A lone glutamate sits at the end of an arginine-rich helix in the S4 RNA-binding domain of tyrosine--tRNA ligase from Corynebacterium efficiens. That helix and its surroundings are the target for a ranked series of antibody Fv variants. Every structure and binding outcome here is computed, not measured.

Target sequence: RTIVDLLIASGLVDSRGAARRTISEGGAYVNNERITADDWEPSESDLLHGQWLVLRKGKKNFAGVKI

Starting design: VH: QVQLVQSGAEVKKPGASVKVSCKAFGYTFNDFVIHWVRQAPGQGLEWVGWINADDGHTNYAQKFQGRVTMTRDTSISTAYMELSRLRSDDTAVYYCARKYEEDGDYIGFAYWGQGTMVTVSS VL: DIQMTQSPSSVSASVGDRVTIACRASQSIDDDLNWYQQRPGKAPQLLIYAASKLLSGVPSRFSGSGSGTDFTLTINSLQPEDFATYYCQQDYGKSYTFGGGTKLEIK

The predicted pose of the binder on its target:
């Protein structure tokens, strides 16, 4: 699952277009690190407690995603 | 009312630099990216780059990489674009722009500054 | 970069006419296509986003259609204020490229 898929699954965006636009303007974060590639995928080392990612859209919109 | 107000016209010689400002009103400055678009006389629109007002992160069109620097001052809600080593073909109106927001999506440039004419001539 | 090709580069028309402007992308951009109007001496104004959605306040005589690579802007019953230059612009990729513009002139 790419960052695009994860942003949609998290509810932070409601379309693939919205996800791509968020990423392209530097507004997408995983575990507080900016994601700049729309094909980015998490590795096992990205998982918090082996199963979670914390996504952020912009400054204030957070969501947890269980893998 | 969202409003972007730009600095006044500039006349420069080749080899100089220019810094154009864009002051934002009517919204939370840090929540939006500011884009810069230029238009040479009688020509079309050309995207220059953007700056994220929140953290200062930038993305420049390849054509301008190495010559453009975008900054901002959040205390006065102002974005800046500086273009260095000016050439005559940098003569253009430079616009700042912000996207329209709908349901958490950022689409289309709905808000534009009035434009800043930069003339580069010897 | 995704190249955007507009046609025609200019068109002459009369008040009341129907005008269609084409925009073609060098690759599929889904519906991530915006249209702008620019009057002489003014900044561009957003008309249409997501290929076919009218911005609030834009007259209903403007419509957009298309997806993938081929897009059109249609103006039904042209008004005097519609004589301007029109640009398409993609926001699918990381750079935001514009078409070359279509100048709509009074016949």
């Amino acid at each position: 699952r790419t960052i695009v898929d994860l942003l949609i699954a998290s509810g932070l965006v409601d379309s693939r277009g919205a996800a791509r636009r968020t990423i392209s303007e530097g507004g997408a974060y995983v575990n507080n690190e900016r994601i700049t590639a729309d094909d980015w995928e998490p590795s096992e080392s990205d998982l918090l407690h082996g199963q979670w990612l914390v996504l952020r859209k912009g400054k204030k919109n957070f969501a947890g995603v269980k893998i | 009312q969202v409003q972007l107000v730009q600095s006044g016209a500039e006349v420069k010689k080749p080899g100089a630099s220019v810094k154009v400002s864009c002051k934002a009103f009517g919204y939370t400055f840090n929540d939006f990216v500011i884009h810069w678009v230029r238009q040479a006389p009688g020509q079309g629109l050309e995207w220059v780059g953007w700056i994220n007002a929140d953290d200062g992160h930038t993305n420049y069109a390849q054509k301008f990489q190495g010559r453009v620097t975008m900054t901002r001052d959040t205390s006065i809600s102002t974005a800046y674009m500086e273009l260095s080593r000016l050439r005559s073909d940098d003569t253009a109106v430079y616009y700042c722009a912000r996207k329209y927001e709908e349901d958490g999506d950022y689409i289309g440039f709905a808000y534009w500054g009035q434009g800043t004419m930069v003339t580069v001539s010897s | 970069d995704i190249q955007m090709t507009q046609s025609p580069s200019s068109v002459s028309a009369s008040v009341g006419d129907r005008v269609t402007i084409a925009c073609r992308a060098s690759q599929s951009i889904d519906d991530d296509l915006n249209w702008y109007q620019q009057r002489p001496g003014k900044a561009p104004q957003l008309l249409i986003y997501a290929a076919s959605k009218l911005l609030s306040g834009v007259p209903s005589r403007f419509s957009g259609s298309g997806s993938g690579t081929d897009f059109t802007l249609t103006i039904n019953s042209l008004q005097p204020e519609d004589f301007a230059t029109y640009y398409c612009q993609q926001d699918y990729g990381k750079s935001y490229t514009f078409g070359g513009g279509t100048k709509l002139e009074i016949k």

Numbering is sequential along each chain. Antibody residues are marked heavy or light, and all others belong to the target. At the start, the glutamate, E25, faces the heavy chain, while the light chain meets R20 and both chains reach R21. Each round builds on the current lead, initially the starting design.

Q: Heavy N52, in CDR-H2, only grazes E25, G26 and R34. Is N to D at position 52 predicted to be a gain-of-affinity substitution?

A: No, predicted affinity is about the same, and the starting design stays. The aspartate forms salt bridges with R34 and K59, but the cost of stripping water from these charges may cancel the benefit.

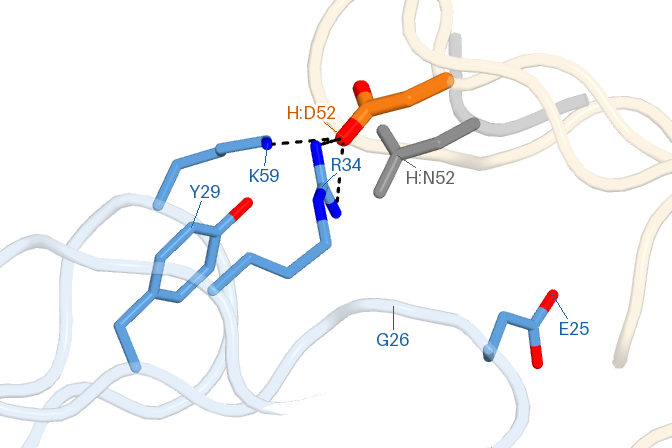
Heavy N to D at position 52, with the old side chain gray, the new one orange, and target residues including R34 and K59 blue. In every panel, a dashed line is a polar contact in that particular model; the description keeps to bonds found in a majority of the models.

Q: Light D32, in CDR-L1, forms salt bridges with R20 and R21. If D to Q at position 32 were the only change, would modelled binding remain the same?

A: No, it is predicted to increase, and this becomes the current lead. Glutamine rests against G17 and R20 and hydrogen-bonds to R20, although light K94 loses its bond to the T36 backbone. A close fit may matter more here than charge.

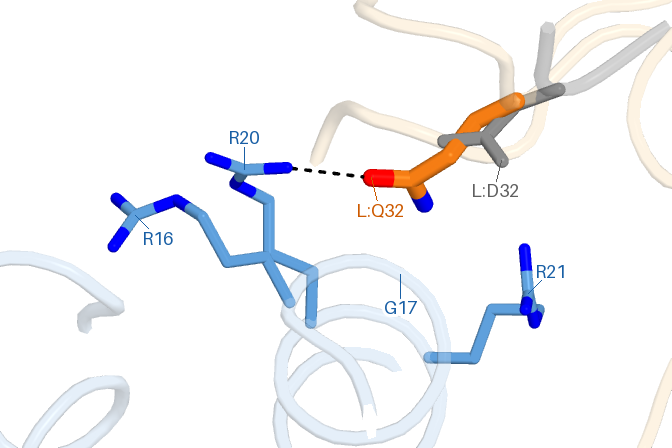
Light D to Q at position 32, beside target G17, R20 and R21.

Q: Heavy W50, in CDR-H2, lies against S24 and E25 and hydrogen-bonds to the S24 backbone. Heavy K99, in CDR-H3, salt-bridges E25. What follows from combining W to H at position 50 with K to H at position 99?

A: Reduced predicted binding, so neither is kept. Heavy H50 retains the backbone bond but loses the S24 packing, heavy H99 hardly reaches E25, and heavy D105 lets go of A18 and R21. New polar contacts elsewhere apparently fail to compensate. Either substitution could be responsible.

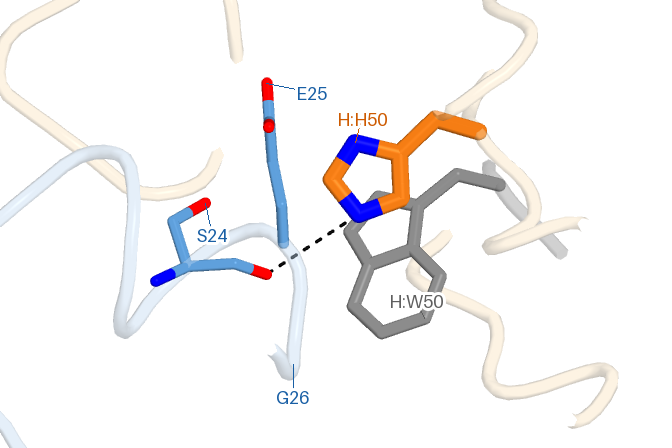
Heavy W to H at position 50, with target S24, E25 and G26.

Q: Gain, loss or no change from W to L at heavy position 50, replacing that same ring over S24 and E25?

A: A predicted loss, and tryptophan stays. Leucine still touches E25 but gives up both contacts with S24, while heavy N52 and light Y96 pick up hydrogen bonds to E25. The broad indole ring probably covers this end of the helix better than a smaller side chain can.

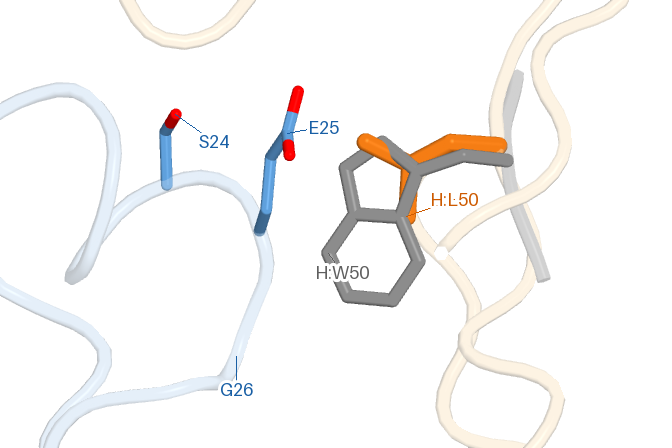
Heavy W to L at position 50, with target S24, E25 and G26.

Q: Light K94, in CDR-L3, now only brushes T36. Verdict on K to Q at position 94?

A: Beneficial in the prediction, so it joins the current lead. Glutamine settles against S24. A neutral side chain may also sit more comfortably than lysine near so many target arginines.

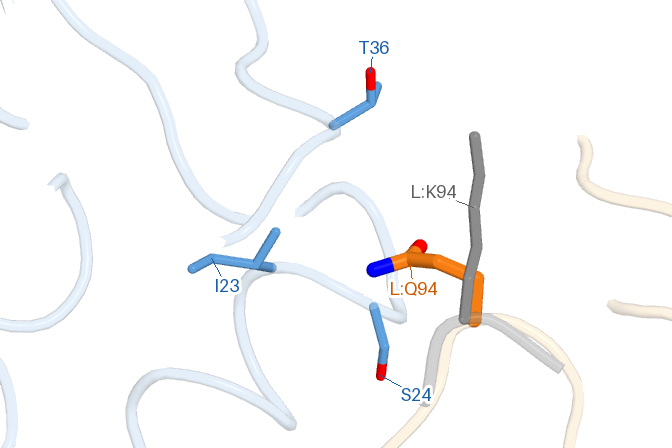
Light K to Q at position 94, near target I23, S24 and T36.

Q: Heavy G104, in CDR-H3, hydrogen-bonds to K57 through its backbone. Does G to K at position 104 raise computed affinity?

A: Yes, predicted affinity improves, and lysine is carried forward. It keeps the backbone bond, lies along V13 and D14, salt-bridges D14 and hydrogen-bonds to the G11 backbone. The gain likely comes from reaching a target loop that glycine leaves unused.

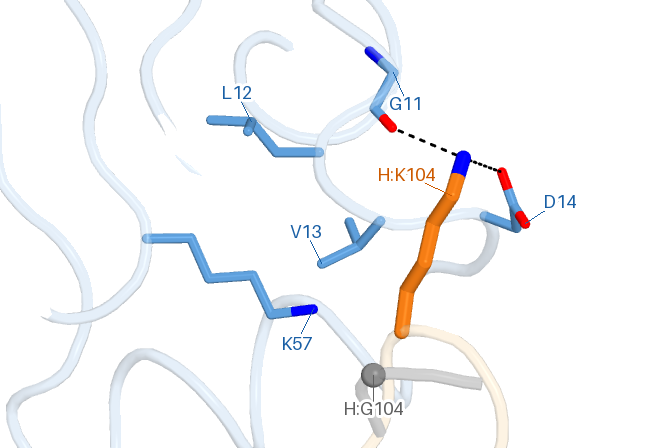
Heavy G to K at position 104, with target G11, V13, D14 and K57.

Q: Light Y92, in CDR-L3, leans on R20. With Y to N at position 92 as the only difference, would predicted binding hold steady?

A: No, it is expected to fall sharply, and tyrosine stays. The variant has no reliably modelled arrangement on the target, so its contacts cannot be read. Losing an aromatic face against the arginine is a plausible cause.

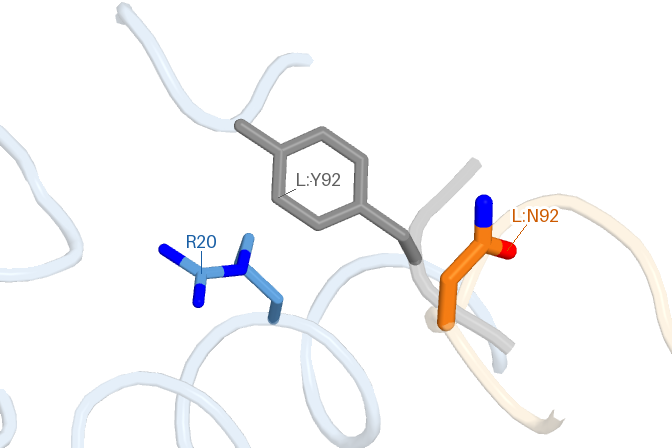
Light Y to N at position 92, with target R20.

Q: Heavy Y106, in CDR-H3, makes only glancing contact with R21 and E25 in the current lead. What is the binding consequence of Y to P at position 106?

A: Essentially unaltered predicted binding, so the current lead stands. Proline presses against R21, heavy E101 gains a salt bridge with K57, and light Y96 meets S24. However, heavy K99 loses its bridge to E25, and heavy K104 its packing against V13 and D14. These shifts may cancel out.

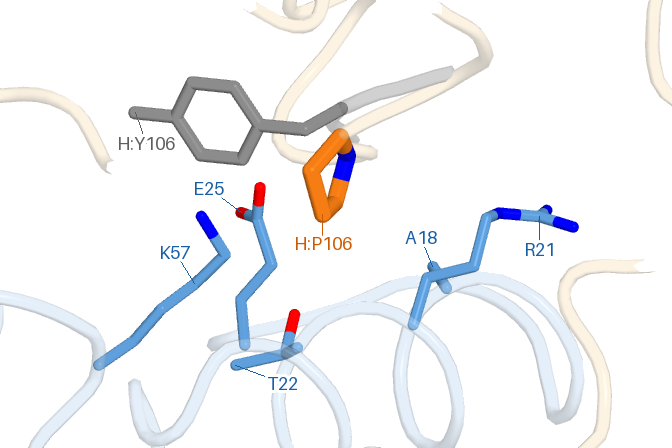
Heavy Y to P at position 106, near target R21, E25 and K57.

Q: Heavy I107, also in CDR-H3, sits against R21. Gain, loss or no change from I to N at position 107?

A: A large predicted loss, so isoleucine remains. Asparagine scarcely contacts R21. A branched hydrophobic group probably supports the arginine's long side chain in a way that a small amide cannot.

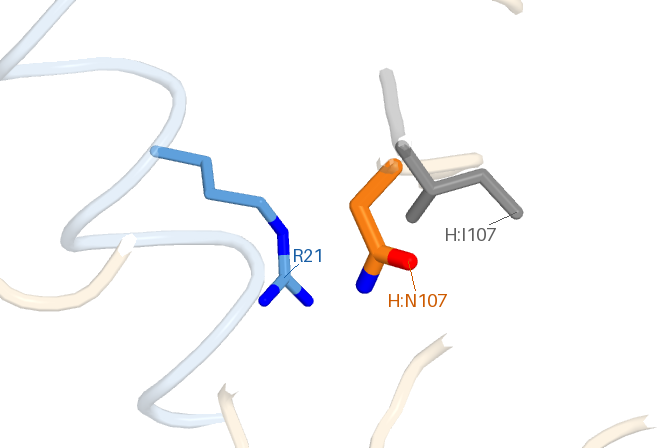
Heavy I to N at position 107, beside target R21.

Q: Heavy K99 touches and salt-bridges E25, while light Q32 contacts G17 and R20. Verdict on K to R at heavy position 99 together with Q to D at light position 32?

A: Detrimental in the prediction, and both are dropped. Light D32 regains its bridges to R20 and R21. Heavy R99 still pairs with E25 but brings positive charge close to R21, which loses its bridge to heavy D105. Repulsion may contribute, but undoing the earlier gain at light position 32 could be explanation enough.

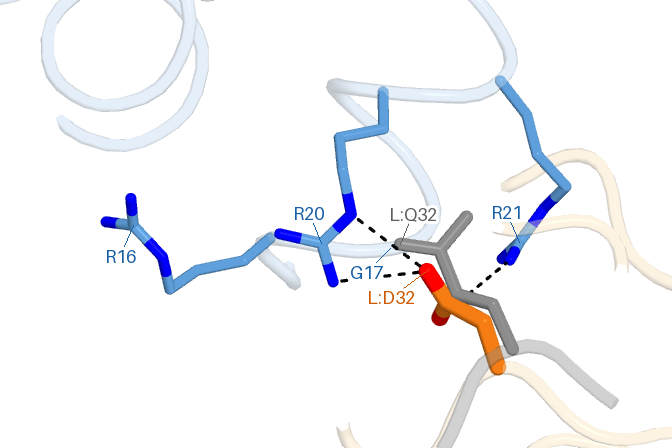
Light Q to D at position 32, beside target G17, R20 and R21.

Q: Heavy D55, in CDR-H2, forms a salt bridge with R34. Is D to N at position 55 expected to improve affinity?

A: No, predicted affinity drops steeply, and aspartate is retained. Asparagine hydrogen-bonds to Y29, but the bridge is gone. Because the two side chains are so similar in size, the negative charge is probably what counts.

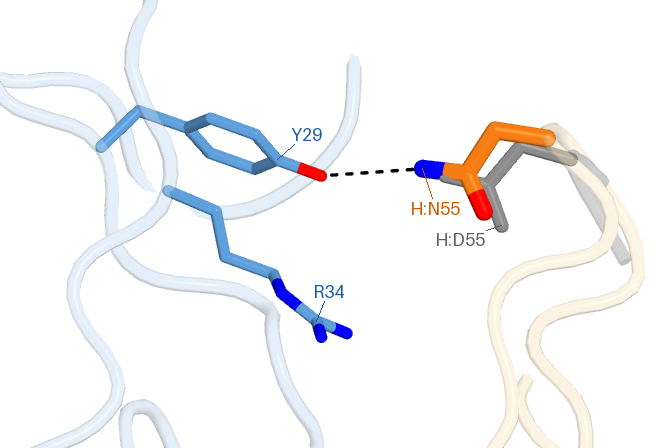
Heavy D to N at position 55, with target Y29 and R34.

Q: Light Y92 still rests on R20. If Y to S at position 92 were the only change, would computed binding stay the same?

A: No, it is predicted to decrease greatly, and the current lead holds. Serine only skims R20 and D38, and light Q32 loses its hydrogen bond to R20. Together with the asparagine round, this suggests that small polar groups cannot replace the ring.

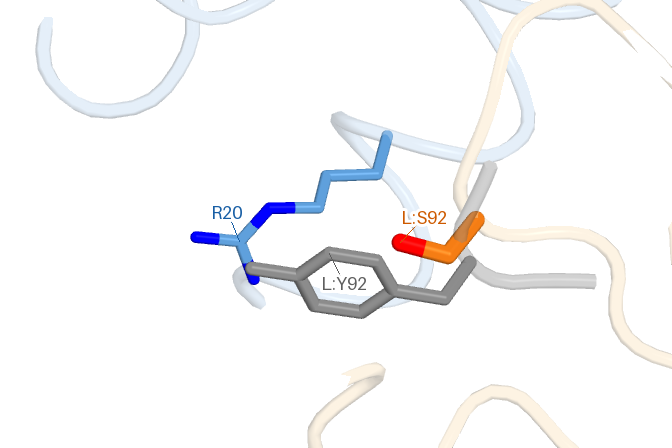
Light Y to S at position 92, with target R20.

Q: Heavy V33, in CDR-H1, nestles against E25. What does V to T at position 33 mean for binding?

A: Reduced binding in the model, so valine stays. Threonine touches E25 too, and the contacts do not explain the difference. Its hydroxyl may be costly to bury.

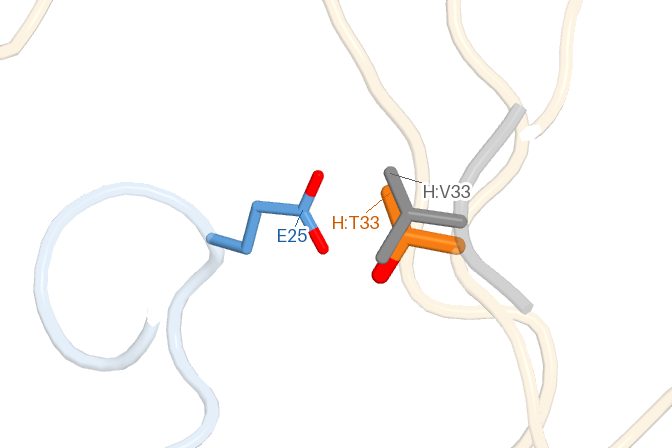
Heavy V to T at position 33, beside target E25.

Q: Heavy H57, in CDR-H2, lies against R34, and heavy Y106 grazes R21 and E25. Gain, loss or no change from H to F at position 57 plus Y to P at position 106?

A: A predicted gain, and both enter the current lead. Phenylalanine keeps the R34 contact and proline meets R21, with the same surrounding shifts as in the earlier proline round. Since proline alone is about neutral, the benefit probably comes from phenylalanine or the pairing. A less polar ring may suit R34 better, though the contacts do not establish this.

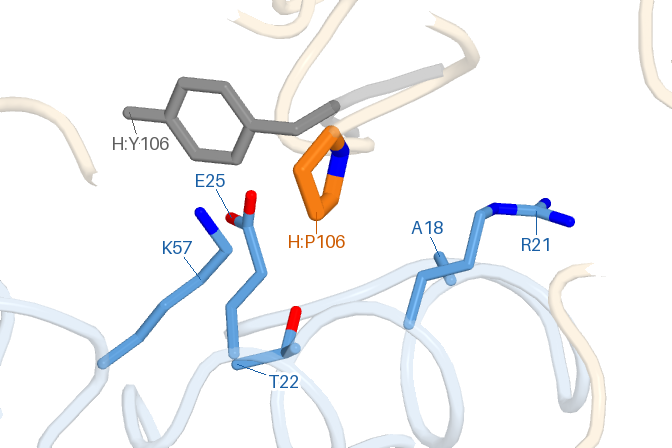
Heavy Y to P at position 106, with target A18, R21, E25 and K57.

Q: Heavy N52 brushes G26, Y29 and R34, while heavy K104 bonds to the G11 backbone, D14 and K57. Verdict on N to Q at position 52 with K to Y at position 104?

A: About neutral in the prediction, so neither is adopted. Glutamine hydrogen-bonds to the E25 backbone. Tyrosine keeps the backbone bond to K57 and leans on that residue, but gives up G11 and D14. The trades may balance, although the separate effects are unknown.

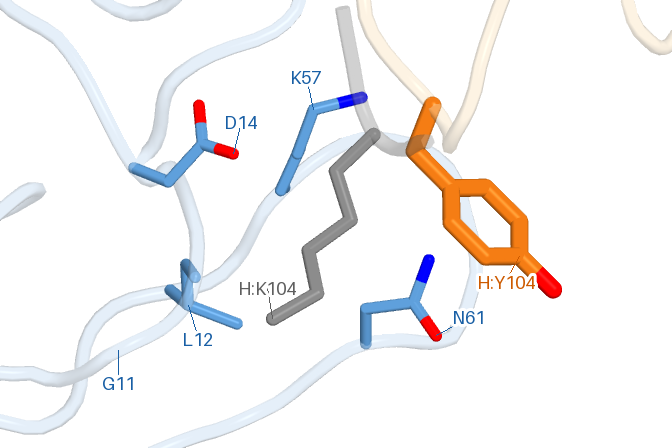
Heavy K to Y at position 104, near target G11, D14 and K57.

The best design overall carries D to Q at light position 32, K to Q at light position 94, H to F at heavy position 57, G to K at heavy position 104 and Y to P at heavy position 106. It is predicted to bind far better than the start, with a confidently modelled interface.

Final design: VH: QVQLVQSGAEVKKPGASVKVSCKAFGYTFNDFVIHWVRQAPGQGLEWVGWINADDGFTNYAQKFQGRVTMTRDTSISTAYMELSRLRSDDTAVYYCARKYEEDKDPIGFAYWGQGTMVTVSS VL: DIQMTQSPSSVSASVGDRVTIACRASQSIDDQLNWYQQRPGKAPQLLIYAASKLLSGVPSRFSGSGSGTDFTLTINSLQPEDFATYYCQQDYGQSYTFGGGTKLEIK

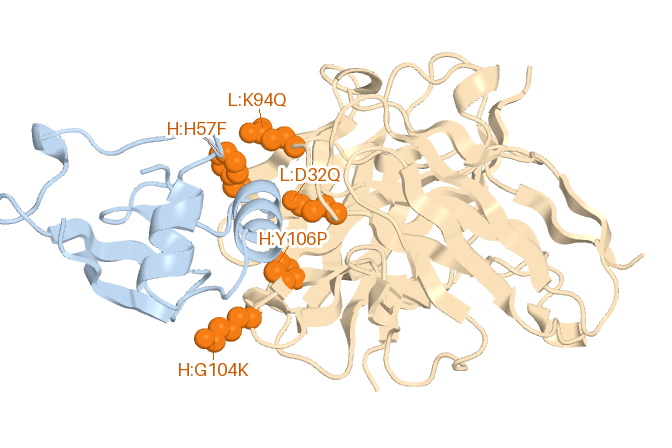
The final complex, with the target pale blue, the binder pale orange and side chains that differ from the start as orange spheres.

The predictions favor a binder that gives the target's arginines surfaces to rest on as well as countercharges. R20 is best served by tyrosine at light 92 and glutamine rather than aspartate at light 32, with light D30 supplying the charge. Near R21, which pairs with heavy D105 and light D91, isoleucine is strongly preferred to asparagine at heavy 107, although its contact is no longer prominent in the final model. R34 favors an acid at heavy 55 and a ring at heavy 57, where phenylalanine does well alongside heavy P106.

Around S24 and E25, the favored set is heavy W50, V33, H35 and K99, with neutral glutamine at light 94. Lysine at heavy 104 extends the interface to D14. The changes to avoid, by these predictions, are small polar residues at light 92 or heavy 107, removing the charge at heavy 55, shrinking heavy W50 and adding a hydroxyl at heavy 33. Extra salt bridges alone are no promise of stronger predicted binding.